Biochemist: A tryptophan sits beside a cysteine-bearing loop at this site on peptide methionine sulfoxide reductase MsrA. We start from a 63-residue minibinder.

Target: MRHSVLDTPLQGPFPDDTRKAMFGLGCFWGAERKFWQTEGVFTTAVGYAAGHTSSPTYEEVCSGLTGHNEVVLVVYRPARVTYAELLEVFWESHDPTQGMRQGNDRGTQYRSGIYYFDDAQQQLATESLTRYQGALDDAGYDPITTKIIAAPPFYYAEDYHQQYLAKNPGGYCGLGGTGVSCPTGVTQSG

Starting binder: MVREFDTLEEALRFLRQLLERFRRVYGPDSPGYLERQRAFFNNGFYAERLDDGRWRVYYEYPQ

A model of the two together, with the target as the first chain:
Amino acid sequence: MRHSVLDTPLQGPFPDDTRKAMFGLGCFWGAERKFWQTEGVFTTAVGYAAGHTSSPTYEEVCSGLTGHNEVVLVVYRPARVTYAELLEVFWESHDPTQGMRQGNDRGTQYRSGIYYFDDAQQQLATESLTRYQGALDDAGYDPITTKIIAAPPFYYAEDYHQQYLAKNPGGYCGLGGTGVSCPTGVTQSG
Amino acid sequence: MVREFDTLEEALRFLRQLLERFRRVYGPDSPGYLERQRAFFNNGFYAERLDDGRWRVYYEYPQ
Repeated sequence: MRHSVLDTPLQGPFPDDTRKAMFGLGCFWGAERKFWQTEGVFTTAVGYAAGHTSSPTYEEVCSGLTGHNEVVLVVYRPARVTYAELLEVFWESHDPTQGMRQGNDRGTQYRSGIYYFDDAQQQLATESLTRYQGALDDAGYDPITTKIIAAPPFYYAEDYHQQYLAKNPGGYCGLGGTGVSCPTGVTQSG
Repeated sequence: MVREFDTLEEALRFLRQLLERFRRVYGPDSPGYLERQRAFFNNGFYAERLDDGRWRVYYEYPQ
């Protein structure tokens, strides 16, 4: 199966110069689009993770009975886009203070999550949460509810969910951020 | 409406019955079916695990 926008494989093995990232930030239709539109992303896929059943289906996940989150798998080239830059897309693309919902989408499958594949990702994710929490505090938002955990098994969602918003231009996903920019450290004082 | 179940498998079986009704009501080949299904779960279905290990499901019957 190939990515309908990027024309890359949806499943591995992936090229040696790529790395994986995984996020939950609400409806995975809109989440996938945010990442495939990011320069340096090789491929994306949507799926389910962080629940307690194997081989979940969309309907089972939507019920809340399985505990699975809707997640996006992002395969990227670090030479073209950094994990830190993917974290900026993550933080700015949803409201991470909403617990078991995202906007009008209510359910545990819409919770905010960062699922790291190595210690460097864990460190960067943790530092980014602290930084973004400070910016949200200044803007009057509630505490971040995002969970940062080691990446659990990823279960590919059904083919009709992959690149849903590209395949269905009239489709809807109300994913939107807080309007608060993620602070960067790119400018040194001096 | 509210139902309670002793096990996860019983709750999942009930879910499958509701989804069969949903498919009969809306037609799985209709335009916007997945969006309608998503709205059903957003607004018409909620499940929680009780302290004693049972499952409670709040739902709207598809009509």

Structural biologist: All the structures and binding outcomes here are computed, not measured. The binder's first helix lies along target Glu59, Glu60, Ser63 and Leu65. Its second reaches that tryptophan, Trp29, and target Asp105, while its strands meet target Ser63 and Leu65.

Biochemist: What is the verdict on the first round's mutations, R13A with A47S?

Structural biologist: Predicted to be beneficial, so the pair makes the running best. Position 13 has no steady target contact either way. On strand 2, Ser47 keeps alanine's contact with target Leu65 and adds a hydrogen bond to the target's Ser63 backbone. That plausibly outweighs binder Arg16's lost salt bridge, though neither mutation is isolated.

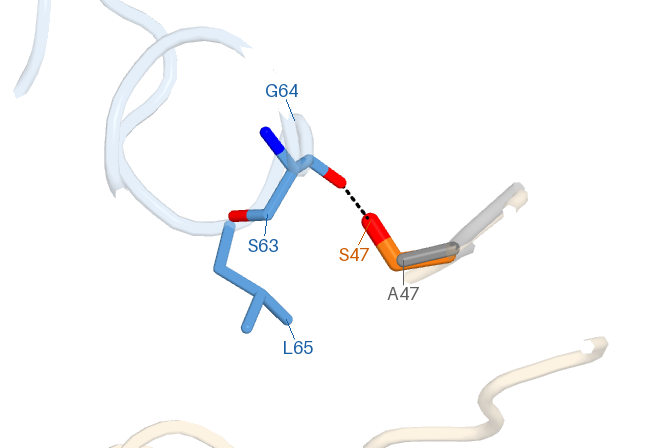
A47S beside target Ser63, Gly64 and Leu65, with the old side chain gray, the new one orange and the target blue. Dashes in these pictures mark polar contacts in a single prediction; the description keeps to bonds found in a majority of the models.

Biochemist: Should L12R strengthen or weaken binding?

Structural biologist: It is predicted to weaken it. Leu12, on helix 1, touches target Glu60 and Leu65. Arginine forms a salt bridge with the glutamate but leaves the leucine, apparently a poor exchange for hydrophobic contact.

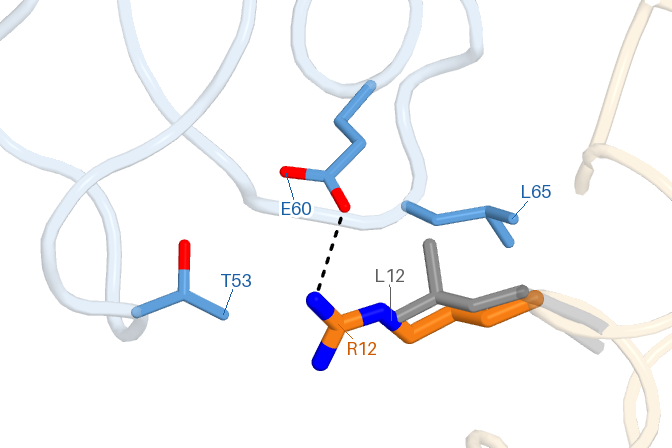
L12R with target Thr53, Glu60 and Leu65.

Biochemist: Is Q37K with F41Y worth pursuing?

Structural biologist: No, it is predicted to bind far worse. On helix 2, Gln37 hydrogen-bonds to target Glu59, and Phe41 rests against target Glu59, Cys62 and Ser63. The variant cannot be placed reliably, so its contacts offer no explanation.

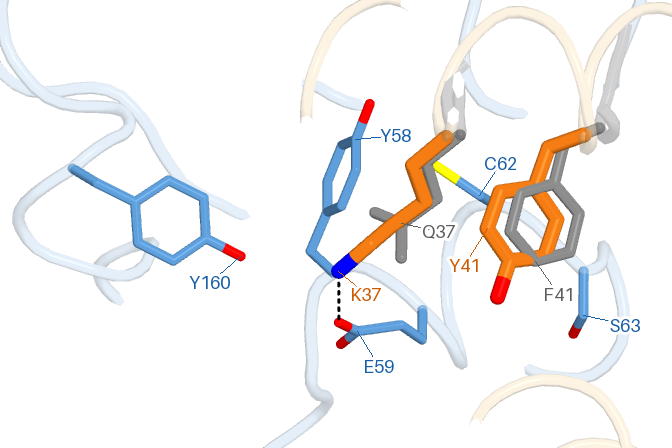
F41Y and Q37K with target Tyr58, Glu59, Cys62 and Ser63.

Biochemist: Your verdict on L15V?

Structural biologist: Neutral in the prediction, so Leu15 stays. The shorter valine on helix 1 keeps target Ser63 but loses Leu65. Binder Arg16 regains its salt bridge to target Glu60, perhaps compensating.

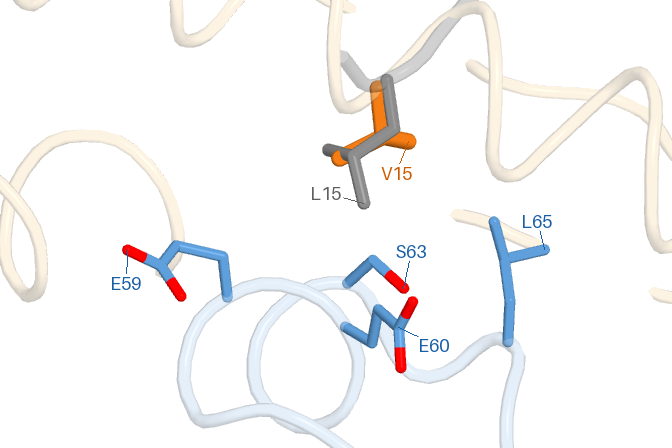
L15V with target Glu60, Ser63 and Leu65.

Biochemist: Which way does L15F with L34Q move binding?

Structural biologist: Toward much weaker predicted binding. Phe15 trades target Leu65 for Cys62. On helix 2, Leu34 nestles among target Trp29, Tyr160 and Tyr164, and polar glutamine loses the last of these. Binder Gln37 and Phe41 also let go of target Glu59. Either mutation could be responsible.

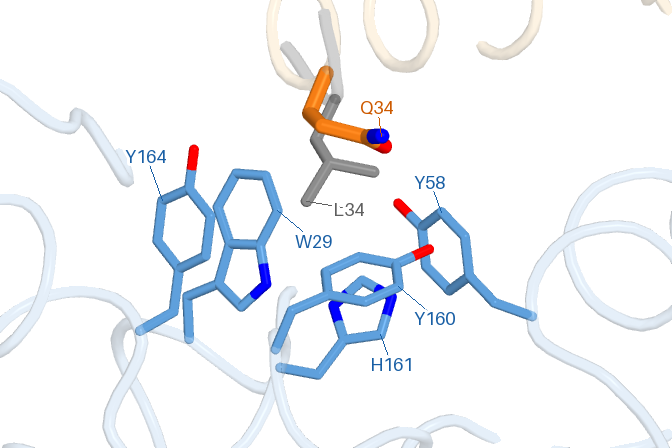
L34Q among target Trp29, Tyr160 and Tyr164.

Biochemist: Is V25I worth keeping?

Structural biologist: Not for binding, which is predicted to stay about the same. Neither side chain at this helix 1 position makes steady contact with the target.

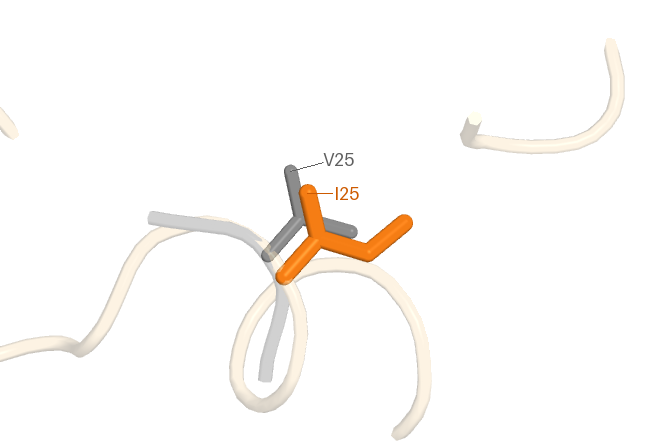
V25I, with no target residue near enough to draw.

Biochemist: How do you judge L12M with S47Y?

Structural biologist: Strongly detrimental, by prediction, with no trustworthy bound arrangement. Methionine replaces a leucine touching target Leu65, and tyrosine puts a large ring where serine bonded to the target backbone. Crowding is possible, but the pair leaves the cause open.

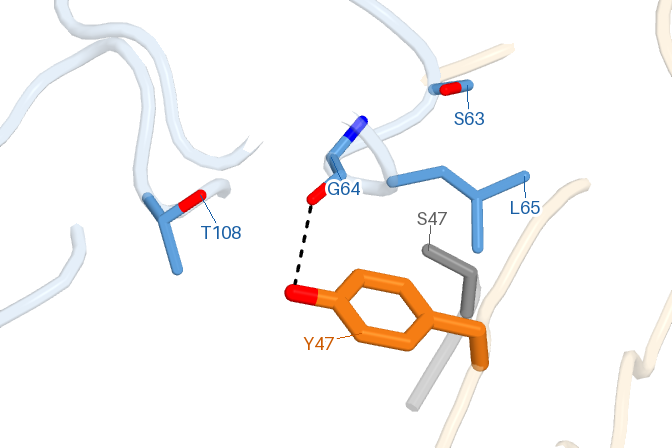
S47Y with target Ser63, Gly64, Leu65 and Thr108.

Biochemist: Does F41I strengthen or weaken binding?

Structural biologist: The model has it weakening sharply. Isoleucine still touches target Glu59, Cys62 and Ser63, but binder Asn42 loses its hydrogen bonds to target Asp105 and the Arg106 backbone, and binder Ser47 loses its bond too. I infer that the flat ring seats the binder so those bonds can form.

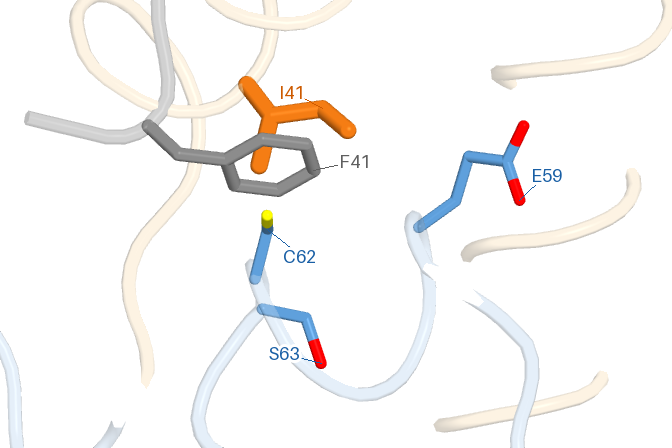
F41I against target Glu59, Cys62 and Ser63.

Biochemist: Is L8T with F45T worth following up?

Structural biologist: No, expected binding is far worse, and the modelled placement is uncertain. Leu8 on helix 1 covers target Leu65, and Phe45 on strand 2 lies against target Ser63. Small, polar threonines probably give up too much nonpolar surface, though their effects cannot be separated.

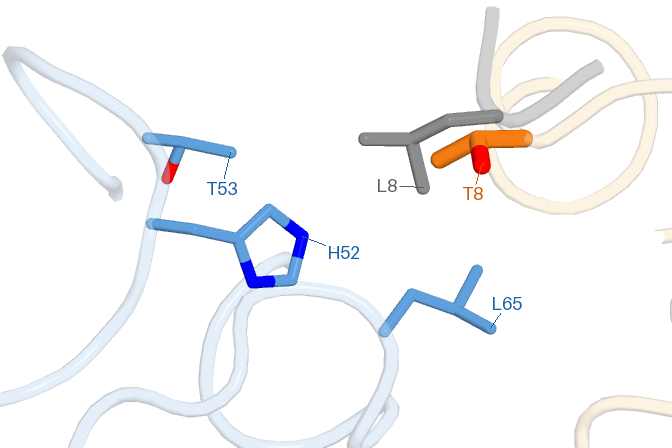
L8T near target His52, Thr53 and Leu65.

Biochemist: And the verdict on R23K with Q37L?

Structural biologist: Computed to be beneficial, and both join the running best. Position 23, on helix 1, has no steady target contact before or after. Leu37 gives up glutamine's hydrogen bond to target Glu59 but still touches that residue and now reaches target Tyr58. Nonpolar contact with the ring is the likely gain, though the mutations come together.

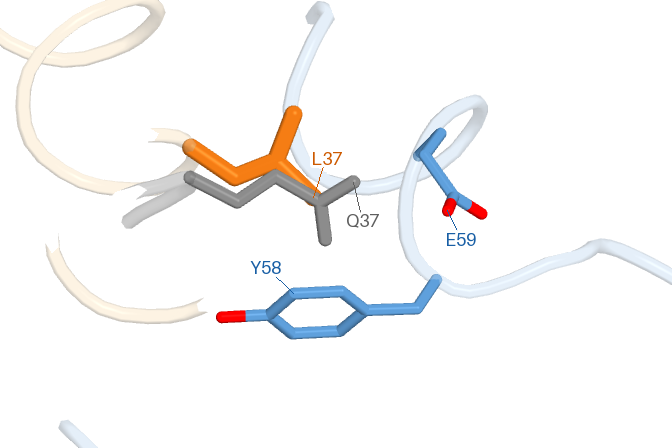
Q37L beside target Tyr58 and Glu59.

Biochemist: Stronger or weaker with L12F and L34I?

Structural biologist: Neither; predicted binding hardly moves, and both leucines stay. Phe12 keeps target Glu60 and Leu65 and adds Thr66, while Ile34 keeps target Trp29 and Tyr160 but loses Tyr164. Both swaps may be tolerated, or a gain may cancel a loss.

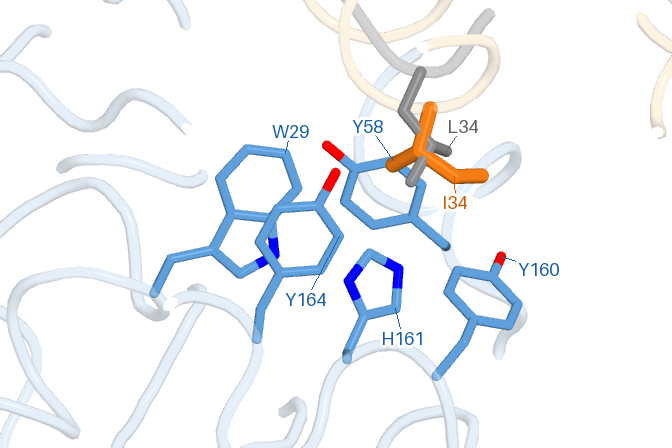
L34I among target Trp29, Tyr160 and Tyr164.

Biochemist: Does L15F with L37I merit pursuing?

Structural biologist: No, the prediction is far worse binding. Phe15 shifts from target Glu60 and Leu65 toward Glu59, and Ile37 keeps only target Tyr58. Both Phe15 variants lose target Leu65 and fare badly, suggesting the ring fits poorly, but each carries another mutation.

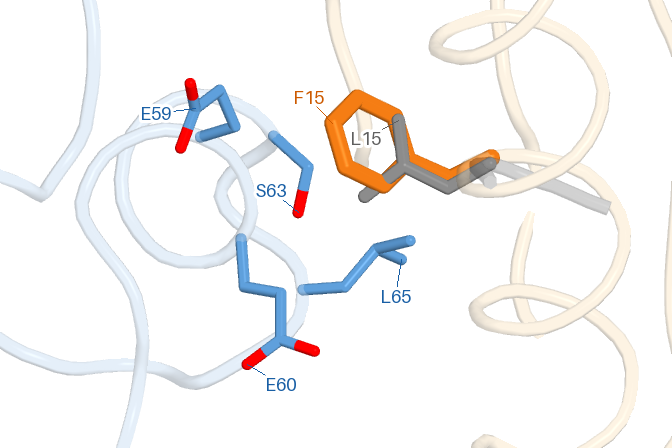
L15F with target Glu59, Glu60, Ser63 and Leu65.

Biochemist: What is the call on N42E with S47V?

Structural biologist: Heavily detrimental in the model. On helix 2, Asn42 hydrogen-bonds to the target's Arg106 backbone, whereas glutamate only grazes that loop and brings negative charge near target Asp105. Val47 keeps target Leu65 but has no hydroxyl to bond with Ser63. Either loss could matter.

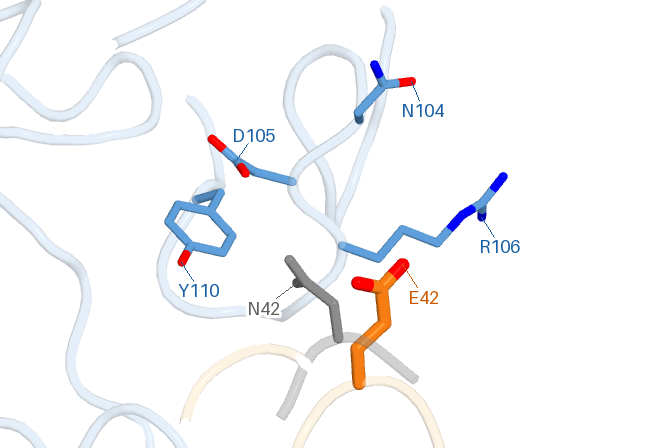
N42E near target Asn104, Asp105 and Arg106.

Biochemist: Would L19F tighten or loosen binding?

Structural biologist: It is expected to loosen it. This helix 1 position touches target Glu59 either way, but binder Leu37 loses that glutamate and binder Leu12 loses target Glu60. The larger ring may push its neighbours off the target helix.

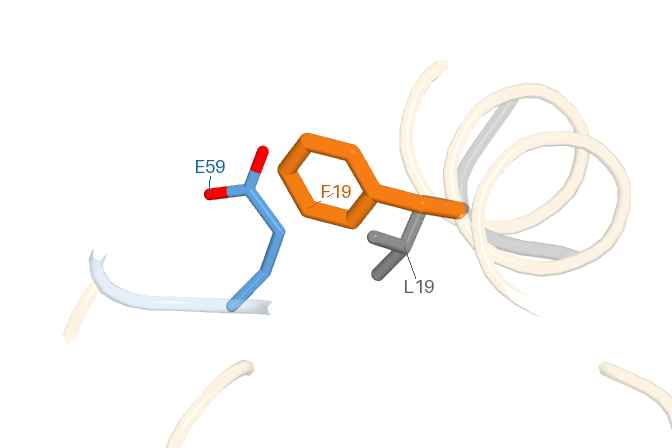
L19F beside target Glu59.

Biochemist: Is A11P with L12G worth taking further?

Structural biologist: No, computed binding is far worse. Pro11 keeps alanine's contact with target Leu65, but Gly12 scarcely reaches it and loses target Glu60. Proline and glycine both tend to destabilize helices, so helix 1 itself may suffer.

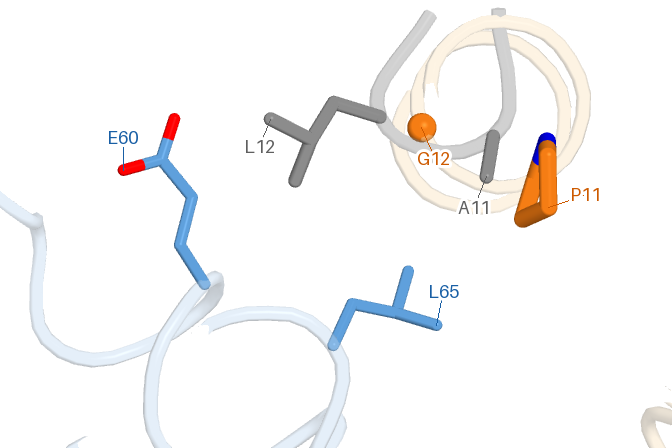
L12G and A11P with target Glu60 and Leu65.

Biochemist: The verdict on S47E?

Structural biologist: Predicted to be detrimental. Glutamate touches target Gly64 and Leu65 but loses the hydrogen bond to the Ser63 backbone. As a lone mutation, it supports the idea that serine's small hydroxyl suits this spot.

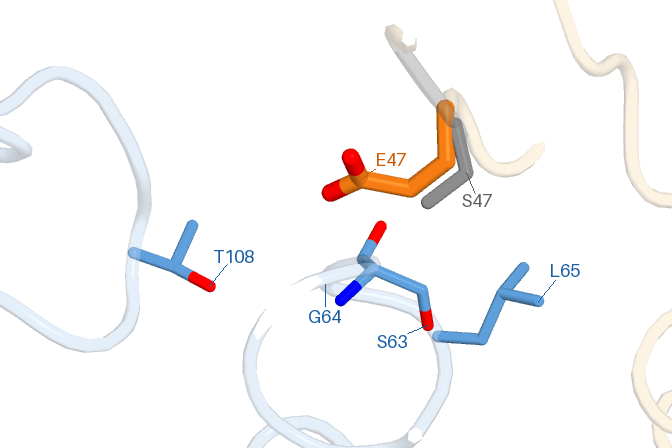
S47E with target Ser63, Gly64 and Leu65.

Biochemist: Does L19V help or hurt binding?

Structural biologist: It is predicted to help, and Val19 enters the running best. Valine still touches target Glu59. Meanwhile binder Leu34 gains target His161, and binder Glu35 settles against target Trp29 and Tyr164. Given phenylalanine's result, less bulk may let the binder sit better, although those same gains appear with A11P and L12G, so they guarantee nothing.

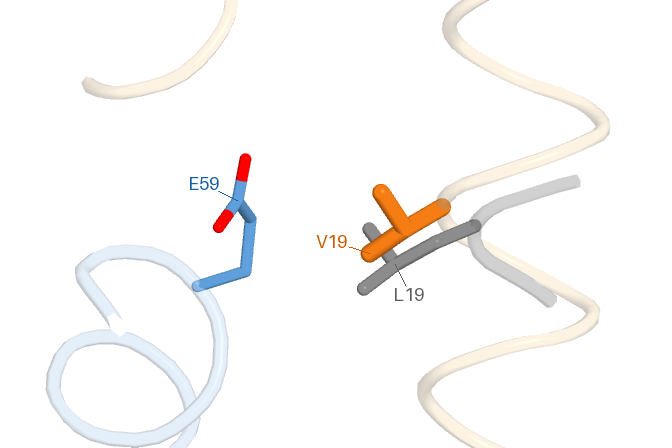
L19V beside target Glu59.

Biochemist: Is F41L worth pursuing?

Structural biologist: No, it is modelled to bind worse. Leucine keeps target Glu59 and Cys62 but loses Ser63, and binder Asn42 swaps its hydrogen bond to target Asp105 for bonds to Gln109 and Tyr110. As with isoleucine, an aliphatic side chain seems unable to replace the ring.

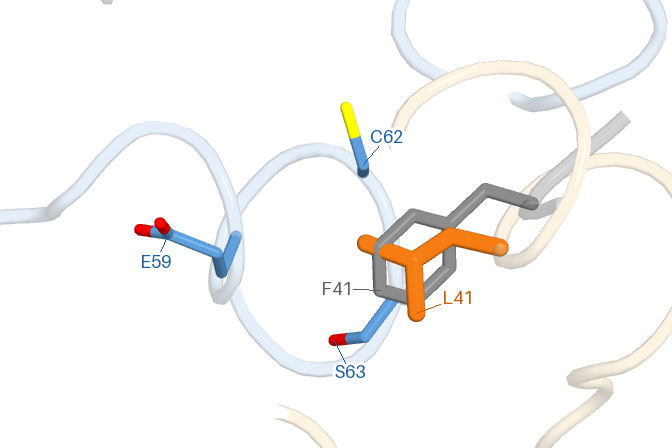
F41L against target Glu59, Cys62 and Ser63.

Biochemist: Which design comes out best overall?

Structural biologist: The one carrying R13A, L19V, R23K, Q37L and A47S. It is predicted to bind far better than the start, with a confidently modelled interface.

Final binder: MVREFDTLEEALAFLRQLVERFKRVYGPDSPGYLERLRAFFNNGFYSERLDDGRWRVYYEYPQ

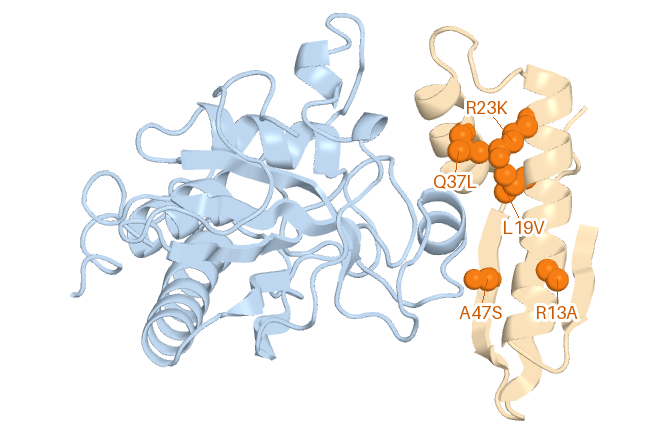
The final complex, with the target pale blue, the binder pale orange and side chains that differ from the start as orange spheres.

Biochemist: So what does this target want from a binder?

Structural biologist: The predictions favor nonpolar cover for target Leu65, supplied by binder Leu8, Ala11, Leu12, Leu15 and Trp55. Along the neighbouring target helix, they favor phenylalanine at binder position 41, a compact valine at 19 and probably leucine at 37, with Phe45 retained beside target Ser63. Binder Leu34 provides a hydrophobic side chain for the aromatic cluster around target Trp29.

The favored design also has well-placed polar groups. Its Ser47 bonds to the target's Ser63 backbone, and its Asn42 to target Asp105 and the Arg106 backbone. Its Arg38 pairs with target Asp105, and its Glu35 bonds to target Tyr164, though neither is varied here.

The predictions argue against arginine at binder position 12, glutamate at 47, extra bulk at 19 and aliphatic replacements at 41. On the weaker evidence of paired mutations, they also discourage phenylalanine at 15, glutamate at 42, small polar residues at 8 and 45, and helix breakers in helix 1.